# Designing a minibinder along a strand of an Lsr2 family protein

The starting design is an 81-residue minibinder modelled against an Lsr2 family protein from Actinomycetes. Its first strand lies alongside a strand of the target, joined to it by backbone hydrogen bonds.

Target sequence: MAQRVQVILEDDIDGGPADETVTFGLDGATYEIDLNERNAAALRDAMAAYVGAGRRSGGRRSTRRKSSDSGSSSSSGTSEIREWARANGYEVSERGRISAEVKEAYEKATS

Starting binder sequence: SRYRLIRRMREAFPSLANLPDRAFEIFMFFKSGRTLIITIRDGRVFLRERGRPGRVWDFSDAAIDAFINELARLIREAESQ

The predicted pose of the binder on its target:
Amino acid sequence: MAQRVQVILEDDIDGGPADETVTFGLDGATYEIDLNERNAAALRDAMAAYVGAGRRSGGRRSTRRKSSDSGSSSSSGTSEIREWARANGYEVSERGRISAEVKEAYEKATS
Amino acid sequence: SRYRLIRRMREAFPSLANLPDRAFEIFMFFKSGRTLIITIRDGRVFLRERGRPGRVWDFSDAAIDAFINELARLIREAESQ
């Protein structure tokens, strides 16, 4: 009986040996793909601009559902919004509601 | 097909019972220090011991039988030191 067995999987793009398994998501679906080093780097490079521009949502696509003011995601930090608004010349109180105008400007500036 | 080959390997060899369907290359290491290498690609299976030339088979039933027998022989040799 062999003391140890090591298995290398097939690269899903090239059909040669894979070096790693990469997990990625798109439109709420999760994919696994087995890739050699070159193809894994190519995938990561191709996605880099979108990952950098996007907002991590913890597995939820709340950006399309942000109409839900009552949603728990709205708790992203009222004090952060106030600090930003003051730095950008908006009138904001130390307490109370943040206006929809300030909130919208903050989201545009930070997205 | 590769599925028939991999199923036969799982059935014949306890060390390979969990071999995935998508295996490309398999390294078997023995206490003797010997290493057997199996590569599955392009409708063929290649079997060799590290540092030595190998043999190749297609996926015909006769070839798969011959491959299984040869792998069994090499495993016995690697186990016996």

The binder's F24, E25, F27 and F29 make those bonds along the target's Q3 to I8. At one end, the binder's R22 forms salt bridges with the target's D12 and D34. At the other, the binder's F30 rests against the target's M1 and A2.

All structures and changes in binding described here are computed, and none has been confirmed by measurement. Each design adds mutations to the template, meaning the best design so far, and is compared with it. Mutations always refer to the binder.

## The paired strand and its neighboring loop

The binder's E25 bonds through its backbone to the target's I8, while F29 bonds to the target's Q3 and R4 and leans on R4. How does E25S+F29W fare against the starting design?

It is predicted to fare worse. The model cannot place this binder reliably, so there are no new contacts to inspect, and either mutation could be responsible.

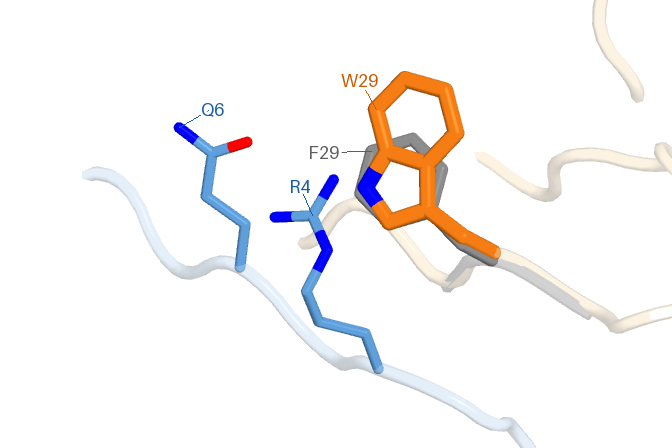
F29W near the target's R4 and Q6, with the variant laid onto the earlier design's pose (old side chain gray, new one orange, target residues blue). Only one of the repeated predictions is pictured each time, with dashes for its possible hydrogen bonds; the description keeps to bonds found in a majority of the models.

Consider S15W+F24Y. The binder's S15 hydrogen-bonds to the backbone of the target's A2, and F24 pairs with the target's I8 while its ring meets L9, E10, G16 and P17. Does the change raise, lower or preserve binding?

It raises predicted binding, and this design becomes the template. W15 lies against the target's M1 and A2, and Y24 keeps the contacts phenylalanine made. The binder's L19 and E79 lose their packing against the target's V7 and M1, respectively. Tryptophan's broad ring may help by covering the start of the target chain, although the two mutations are not separated here.

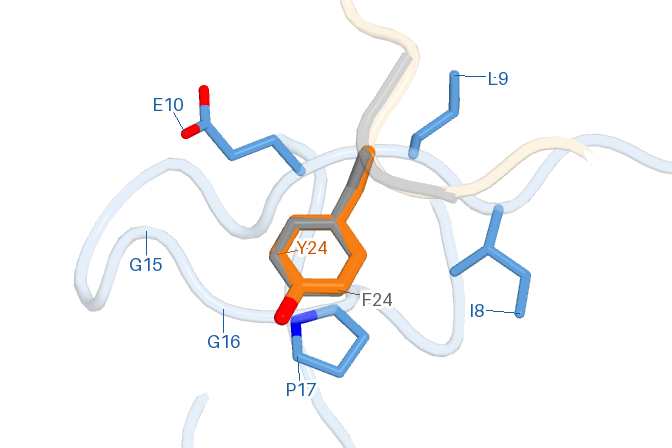
F24Y beside the target's I8, L9, E10, G15, G16 and P17.

E25L puts leucine in place of the glutamate whose backbone pairs with the target's I8. Might this variant be expected to bind more poorly?

Yes, much poorer binding is expected, and no dependable pose emerges. Leucine could make the same backbone bond, so the contacts do not explain the loss. Glutamate's charge may matter in some less direct way.

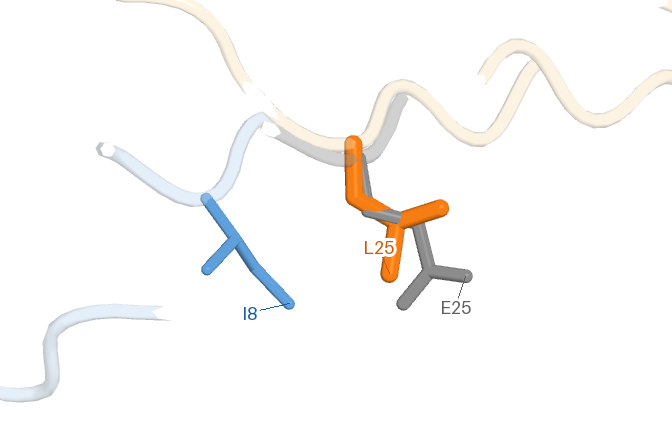
E25L next to the target's I8.

The binder's loop residue P20 sits against the target's V7 and L9. Does the binder bind better with P20T?

Yes, it is predicted to, and the template now carries T20. Threonine only grazes V7 and L9, but its neighbors adjust. The binder's R22 gains contact with the target's L9 and a hydrogen bond to T21, while losing its D12 salt bridge and a hydrogen bond to the E10 backbone. The binder's Y24 now touches the target's I8, and F27 stops resting on Q6. Removing the rigid proline may let the loop settle more favorably.

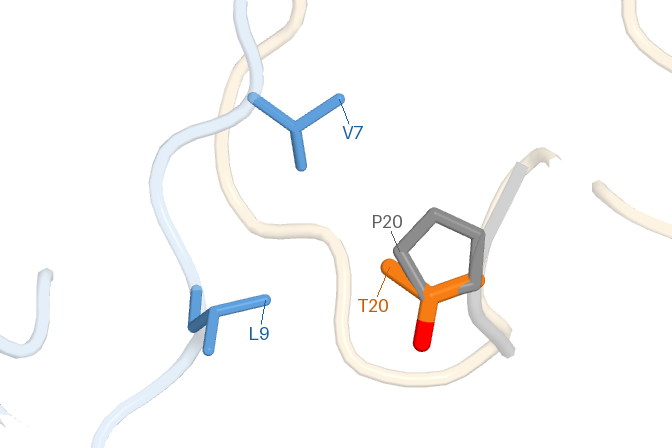
P20T with the target's V7 and L9.

In the template, R2 on the first helix forms a salt bridge with the target's E10. A23 brushes the target's V7, I8 and E10, and F27 pairs with its Q6 while touching I8. How does R2K+A23L+F27Q compare?

It fares better in the prediction, and all three mutations join the template. K2 keeps the salt bridge, L23 settles against the target's V7, and Q27 keeps the backbone bond without the I8 contact. The binder's I26 also gains contact with the target's V5 as L16 loses it. Better nonpolar cover for these valines is a plausible reason, but no single mutation can take the credit.

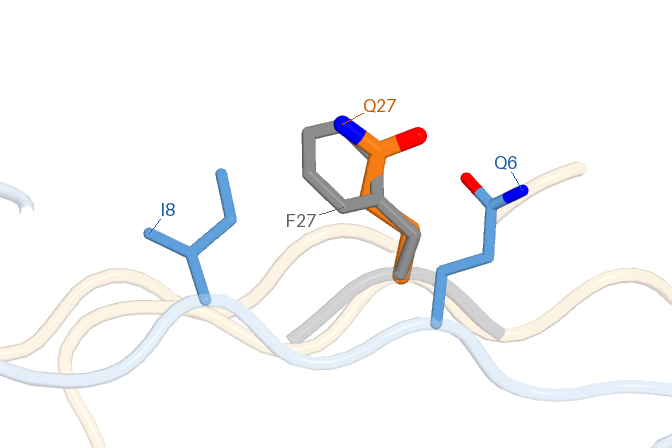
F27Q alongside the target's Q6 and I8.

## The acidic patch and the ends of the strand

Consider R22A+E25S. The binder's R22 touches the target's L9, pairs with the E10 backbone and forms a salt bridge with D34. The binder's E25 now touches the target's I8 as well as bonding to it. Is binding raised, lowered or preserved?

Predicted binding drops sharply, and the binder's placement becomes uncertain. Alanine cannot form the salt bridge, and serine removes a glutamate already seen to be sensitive. Either could account for the drop.

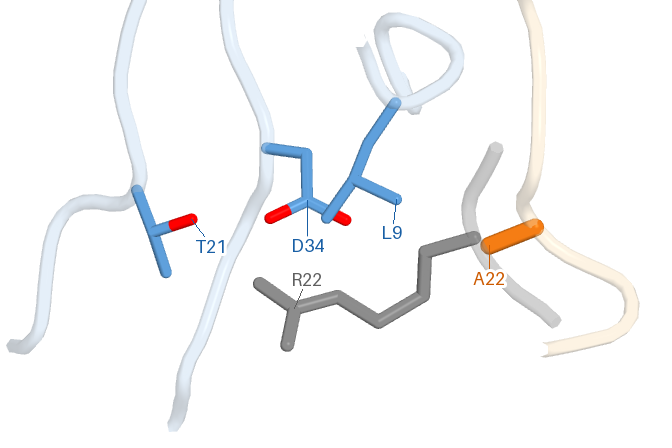
R22A near the target's L9, T21 and D34.

K2A+F29Q+F30I changes both ends of the interface. The binder's K2 bridges to the target's E10, F29 lies against its R4 and Q6, and F30 covers its M1 and A2. Might poorer binding be expected?

Yes, the prediction is far poorer, with no trustworthy arrangement of the two chains. A positive charge and two aromatic rings disappear together, so their effects cannot be told apart.

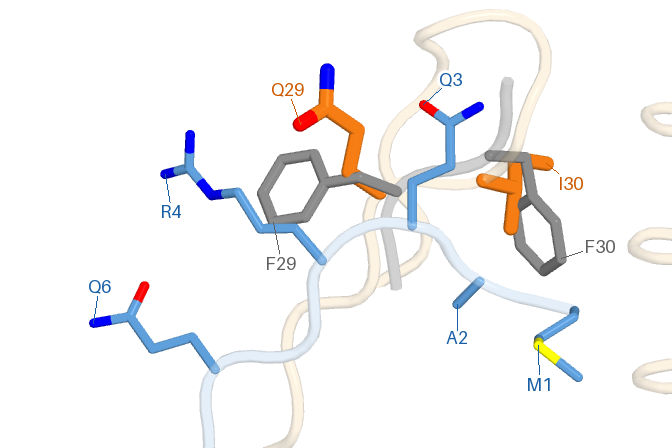
F29Q+F30I among the target's M1, A2, Q3, R4 and Q6.

R22L replaces only the arginine that touches the target's L9, pairs with E10 and bridges to D34. Does the binder bind better with it?

No, it is predicted to bind far worse, and the model finds no convincing pose. Leucine could still offer a nonpolar surface to L9, but it has no charge for D34. This suggests that arginine's reach and charge both suit this acidic patch.

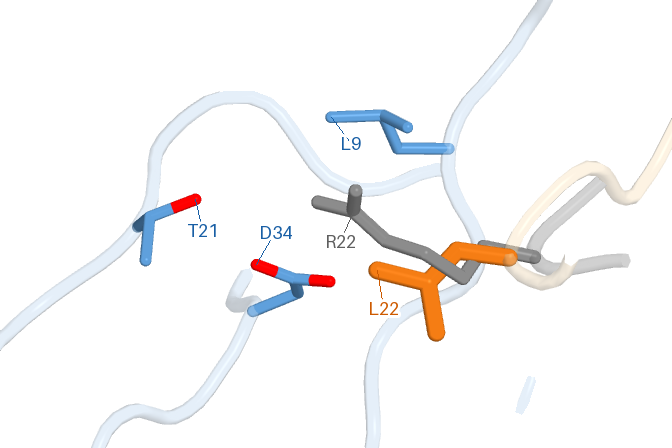
R22L near the target's L9, T21 and D34.

The binder's W15 covers the target's M1 and A2, and Y24 meets its I8, L9, E10, G16 and P17. How does W15V+Y24F fare against the template?

Its computed binding is worse. F24 keeps tyrosine's contacts, whereas V15 only skims the target's A2 and V5. The binder's I26 loses the target's V5 and V7, though L16 regains V5 and E79 regains M1. The smaller residue at position 15 is the likelier cause, but the missing tyrosine hydroxyl cannot be ruled out.

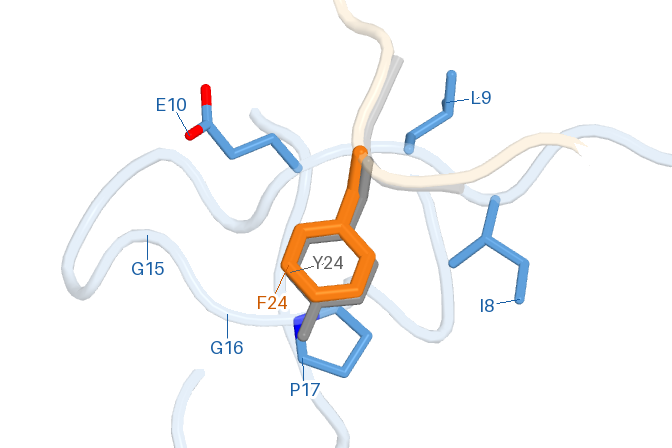
Y24F beside the target's I8, L9, E10, G15, G16 and P17.

Consider F29L+F30I, which puts aliphatic side chains where the binder's rings meet the target's R4 and Q6, and its M1 and A2. What happens to binding?

The model lowers it greatly, and the pose shifts. L29 keeps its backbone bonds but loses the side-chain contacts, while I30 makes only glancing contact with the target's A2 and Q3. The binder's I26 also leaves the target's V5 and V7. Being nonpolar is apparently not enough at one or both of these positions.

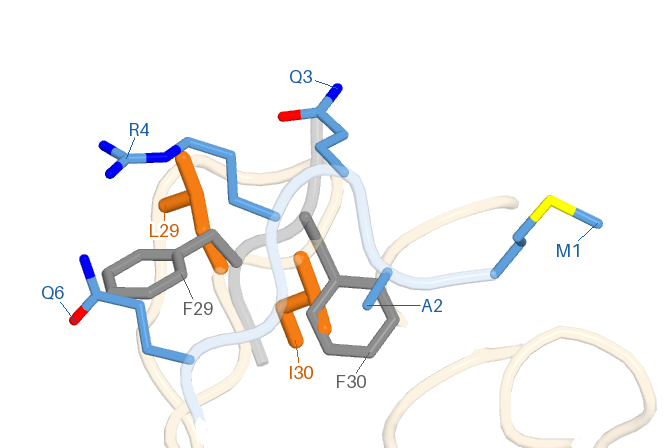
F29L+F30I among the target's M1, A2, Q3, R4 and Q6.

K2F+R22Y+Q27R replaces the binder's salt-bridge partners for the target's E10 and D34, along with the glutamine that pairs with the target's Q6. Might this design bind more poorly?

Yes, it is expected to bind much more poorly, and its position on the target is unresolved. Neither aromatic ring can form a salt bridge, which probably matters. The effect of Q27R remains unknown.

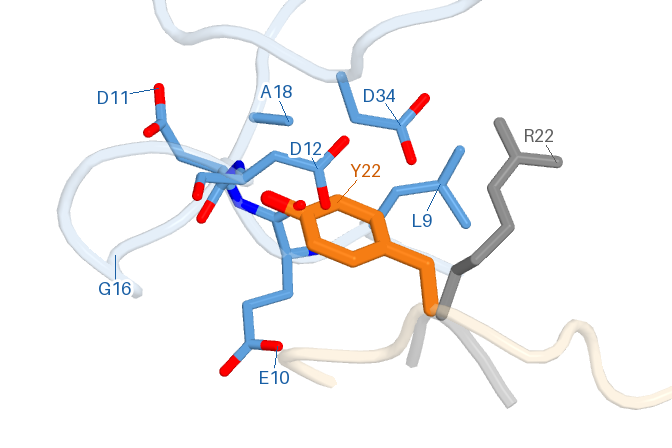
R22Y near the target's L9, E10, D11, D12, G16, A18 and D34, with the variant laid onto the earlier design's pose.

## Side chains flanking the backbone pairing

The binder's F30 rests against the target's M1 and A2. Does F30K improve binding?

No, predicted binding is far worse. K30 hydrogen-bonds to the M1 backbone and still touches A2, but the packing against M1 is gone. Farther along, the binder's L23 loses the target's V7, and I26 loses both V5 and V7. The ring seems to help seat the whole strand in a way that a new hydrogen bond cannot replace.

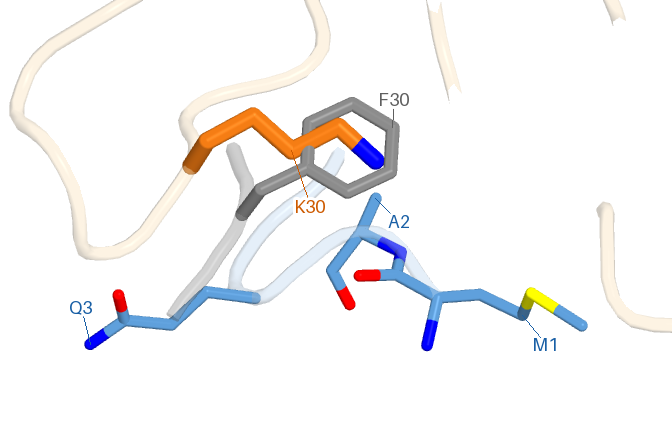
F30K with the target's M1, A2 and Q3.

The binder's I26 lies against the target's V5 and V7, and F29 against its R4 and Q6. How does I26V+F29E compare with the template?

It fares about equally in the prediction, so the template is kept. V26 makes only light contact, while E29 keeps the backbone bonds and still touches the target's R4. The binder's W15 and L16 pick up the target's V5, and F30 gains a backbone hydrogen bond to Q3, though E25 loses its packing against I8. These gains may offset the losses, and glutamate may suit the positive R4. At least in this combination, position 29 can do without a ring.

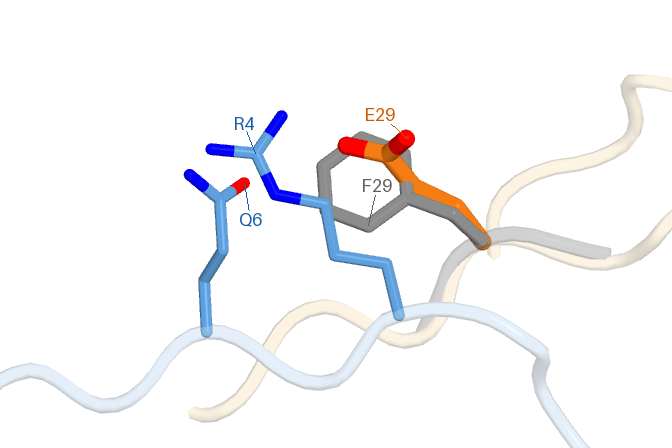
F29E beside the target's R4 and Q6.

Consider L23Y+Y24K. The binder's L23 touches the target's V7, and Y24 spreads across its I8, L9, E10, G16 and P17. Does binding rise, fall or hold?

It is predicted to fall steeply. Y23 reaches the target's V7, I8 and L9. K24 keeps the backbone pairing and adds a hydrogen bond to the target's G15 backbone, but no longer packs against I8 or L9. The binder's I26 loses the target's V5, and M28 loses A2. A flexible lysine may fill this site less well than a ring, though the bulkier Y23 could also be responsible.

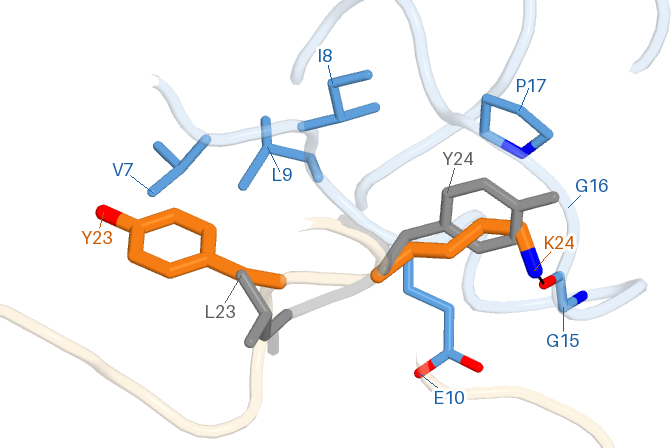
L23Y+Y24K among the target's V7, I8, L9, E10, G15, G16 and P17.

K2Q puts a neutral amide in place of the lysine that forms a salt bridge with the target's E10. Should we expect poorer binding?

Yes, the computed binding is much poorer. The binder's Q2 hardly reaches E10, and the salt bridge is gone. Since this mutation stands alone, it points to a need for positive charge here, which both arginine and lysine supply.

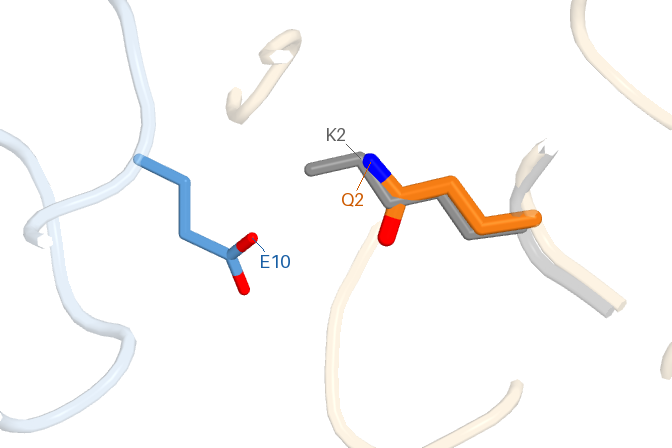
K2Q near the target's E10.

The binder's W15 lies over the target's M1 and A2. Does the binder do better with W15L?

No, it is predicted to do worse. L15 loses both contacts and only brushes the target's V5, while the binder's I26 comes away from V5 and V7. The valine variant showed a similar pattern, suggesting that smaller nonpolar side chains cannot cover the surface tryptophan does.

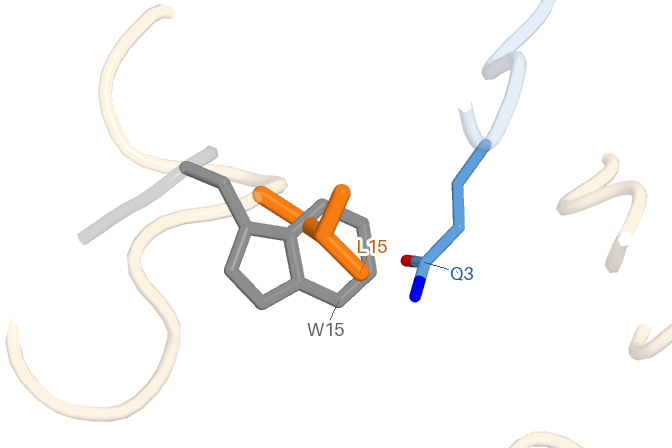
W15L with the target's Q3, shown with the old binder laid onto the new pose.

## The whole interface

The best design carries R2K+S15W+P20T+A23L+F24Y+F27Q. It is predicted to bind far better than the starting design, and its interface is modelled with confidence.

Final binder sequence: SKYRLIRRMREAFPWLANLTDRLYEIQMFFKSGRTLIITIRDGRVFLRERGRPGRVWDFSDAAIDAFINELARLIREAESQ

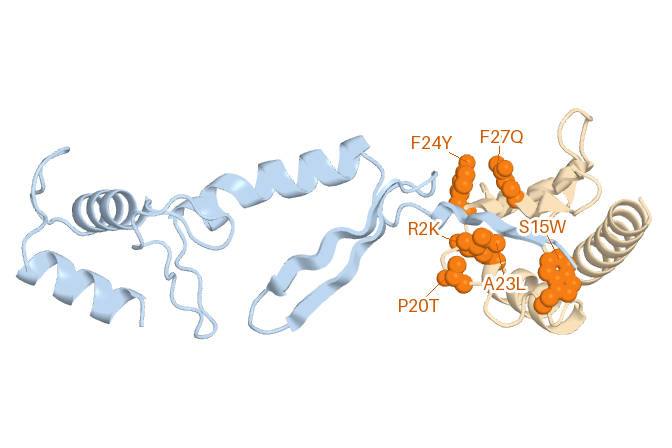
The whole final complex, with the target pale blue, the binder pale orange and the side chains that differ from the start shown as orange spheres.

The predictions favor a binder strand that pairs with the target from Q3 to I8 and is secured at both ends. At the acidic end, they favor positive side chains at binder positions 2 and 22, facing the target's E10 and D34. At the other end, they favor large aromatics, W15 and F30, over the target's M1 and A2.

In between, the favored design has a ring at binder position 24 against the target's I8 to E10, G16 and P17, with nonpolar L23 and I26 covering the target's V7 and V5. Threonine is preferred to proline at position 20, and glutamate is best kept at 25, though the reason is unclear. Positions 27 and 29 can take certain polar residues, at least alongside other mutations, with their backbone pairing intact.

The changes to avoid, by these predictions, are neutralizing position 2 or 22, shrinking W15, replacing E25 with leucine, and trading the ring at 30, or probably 24, for lysine.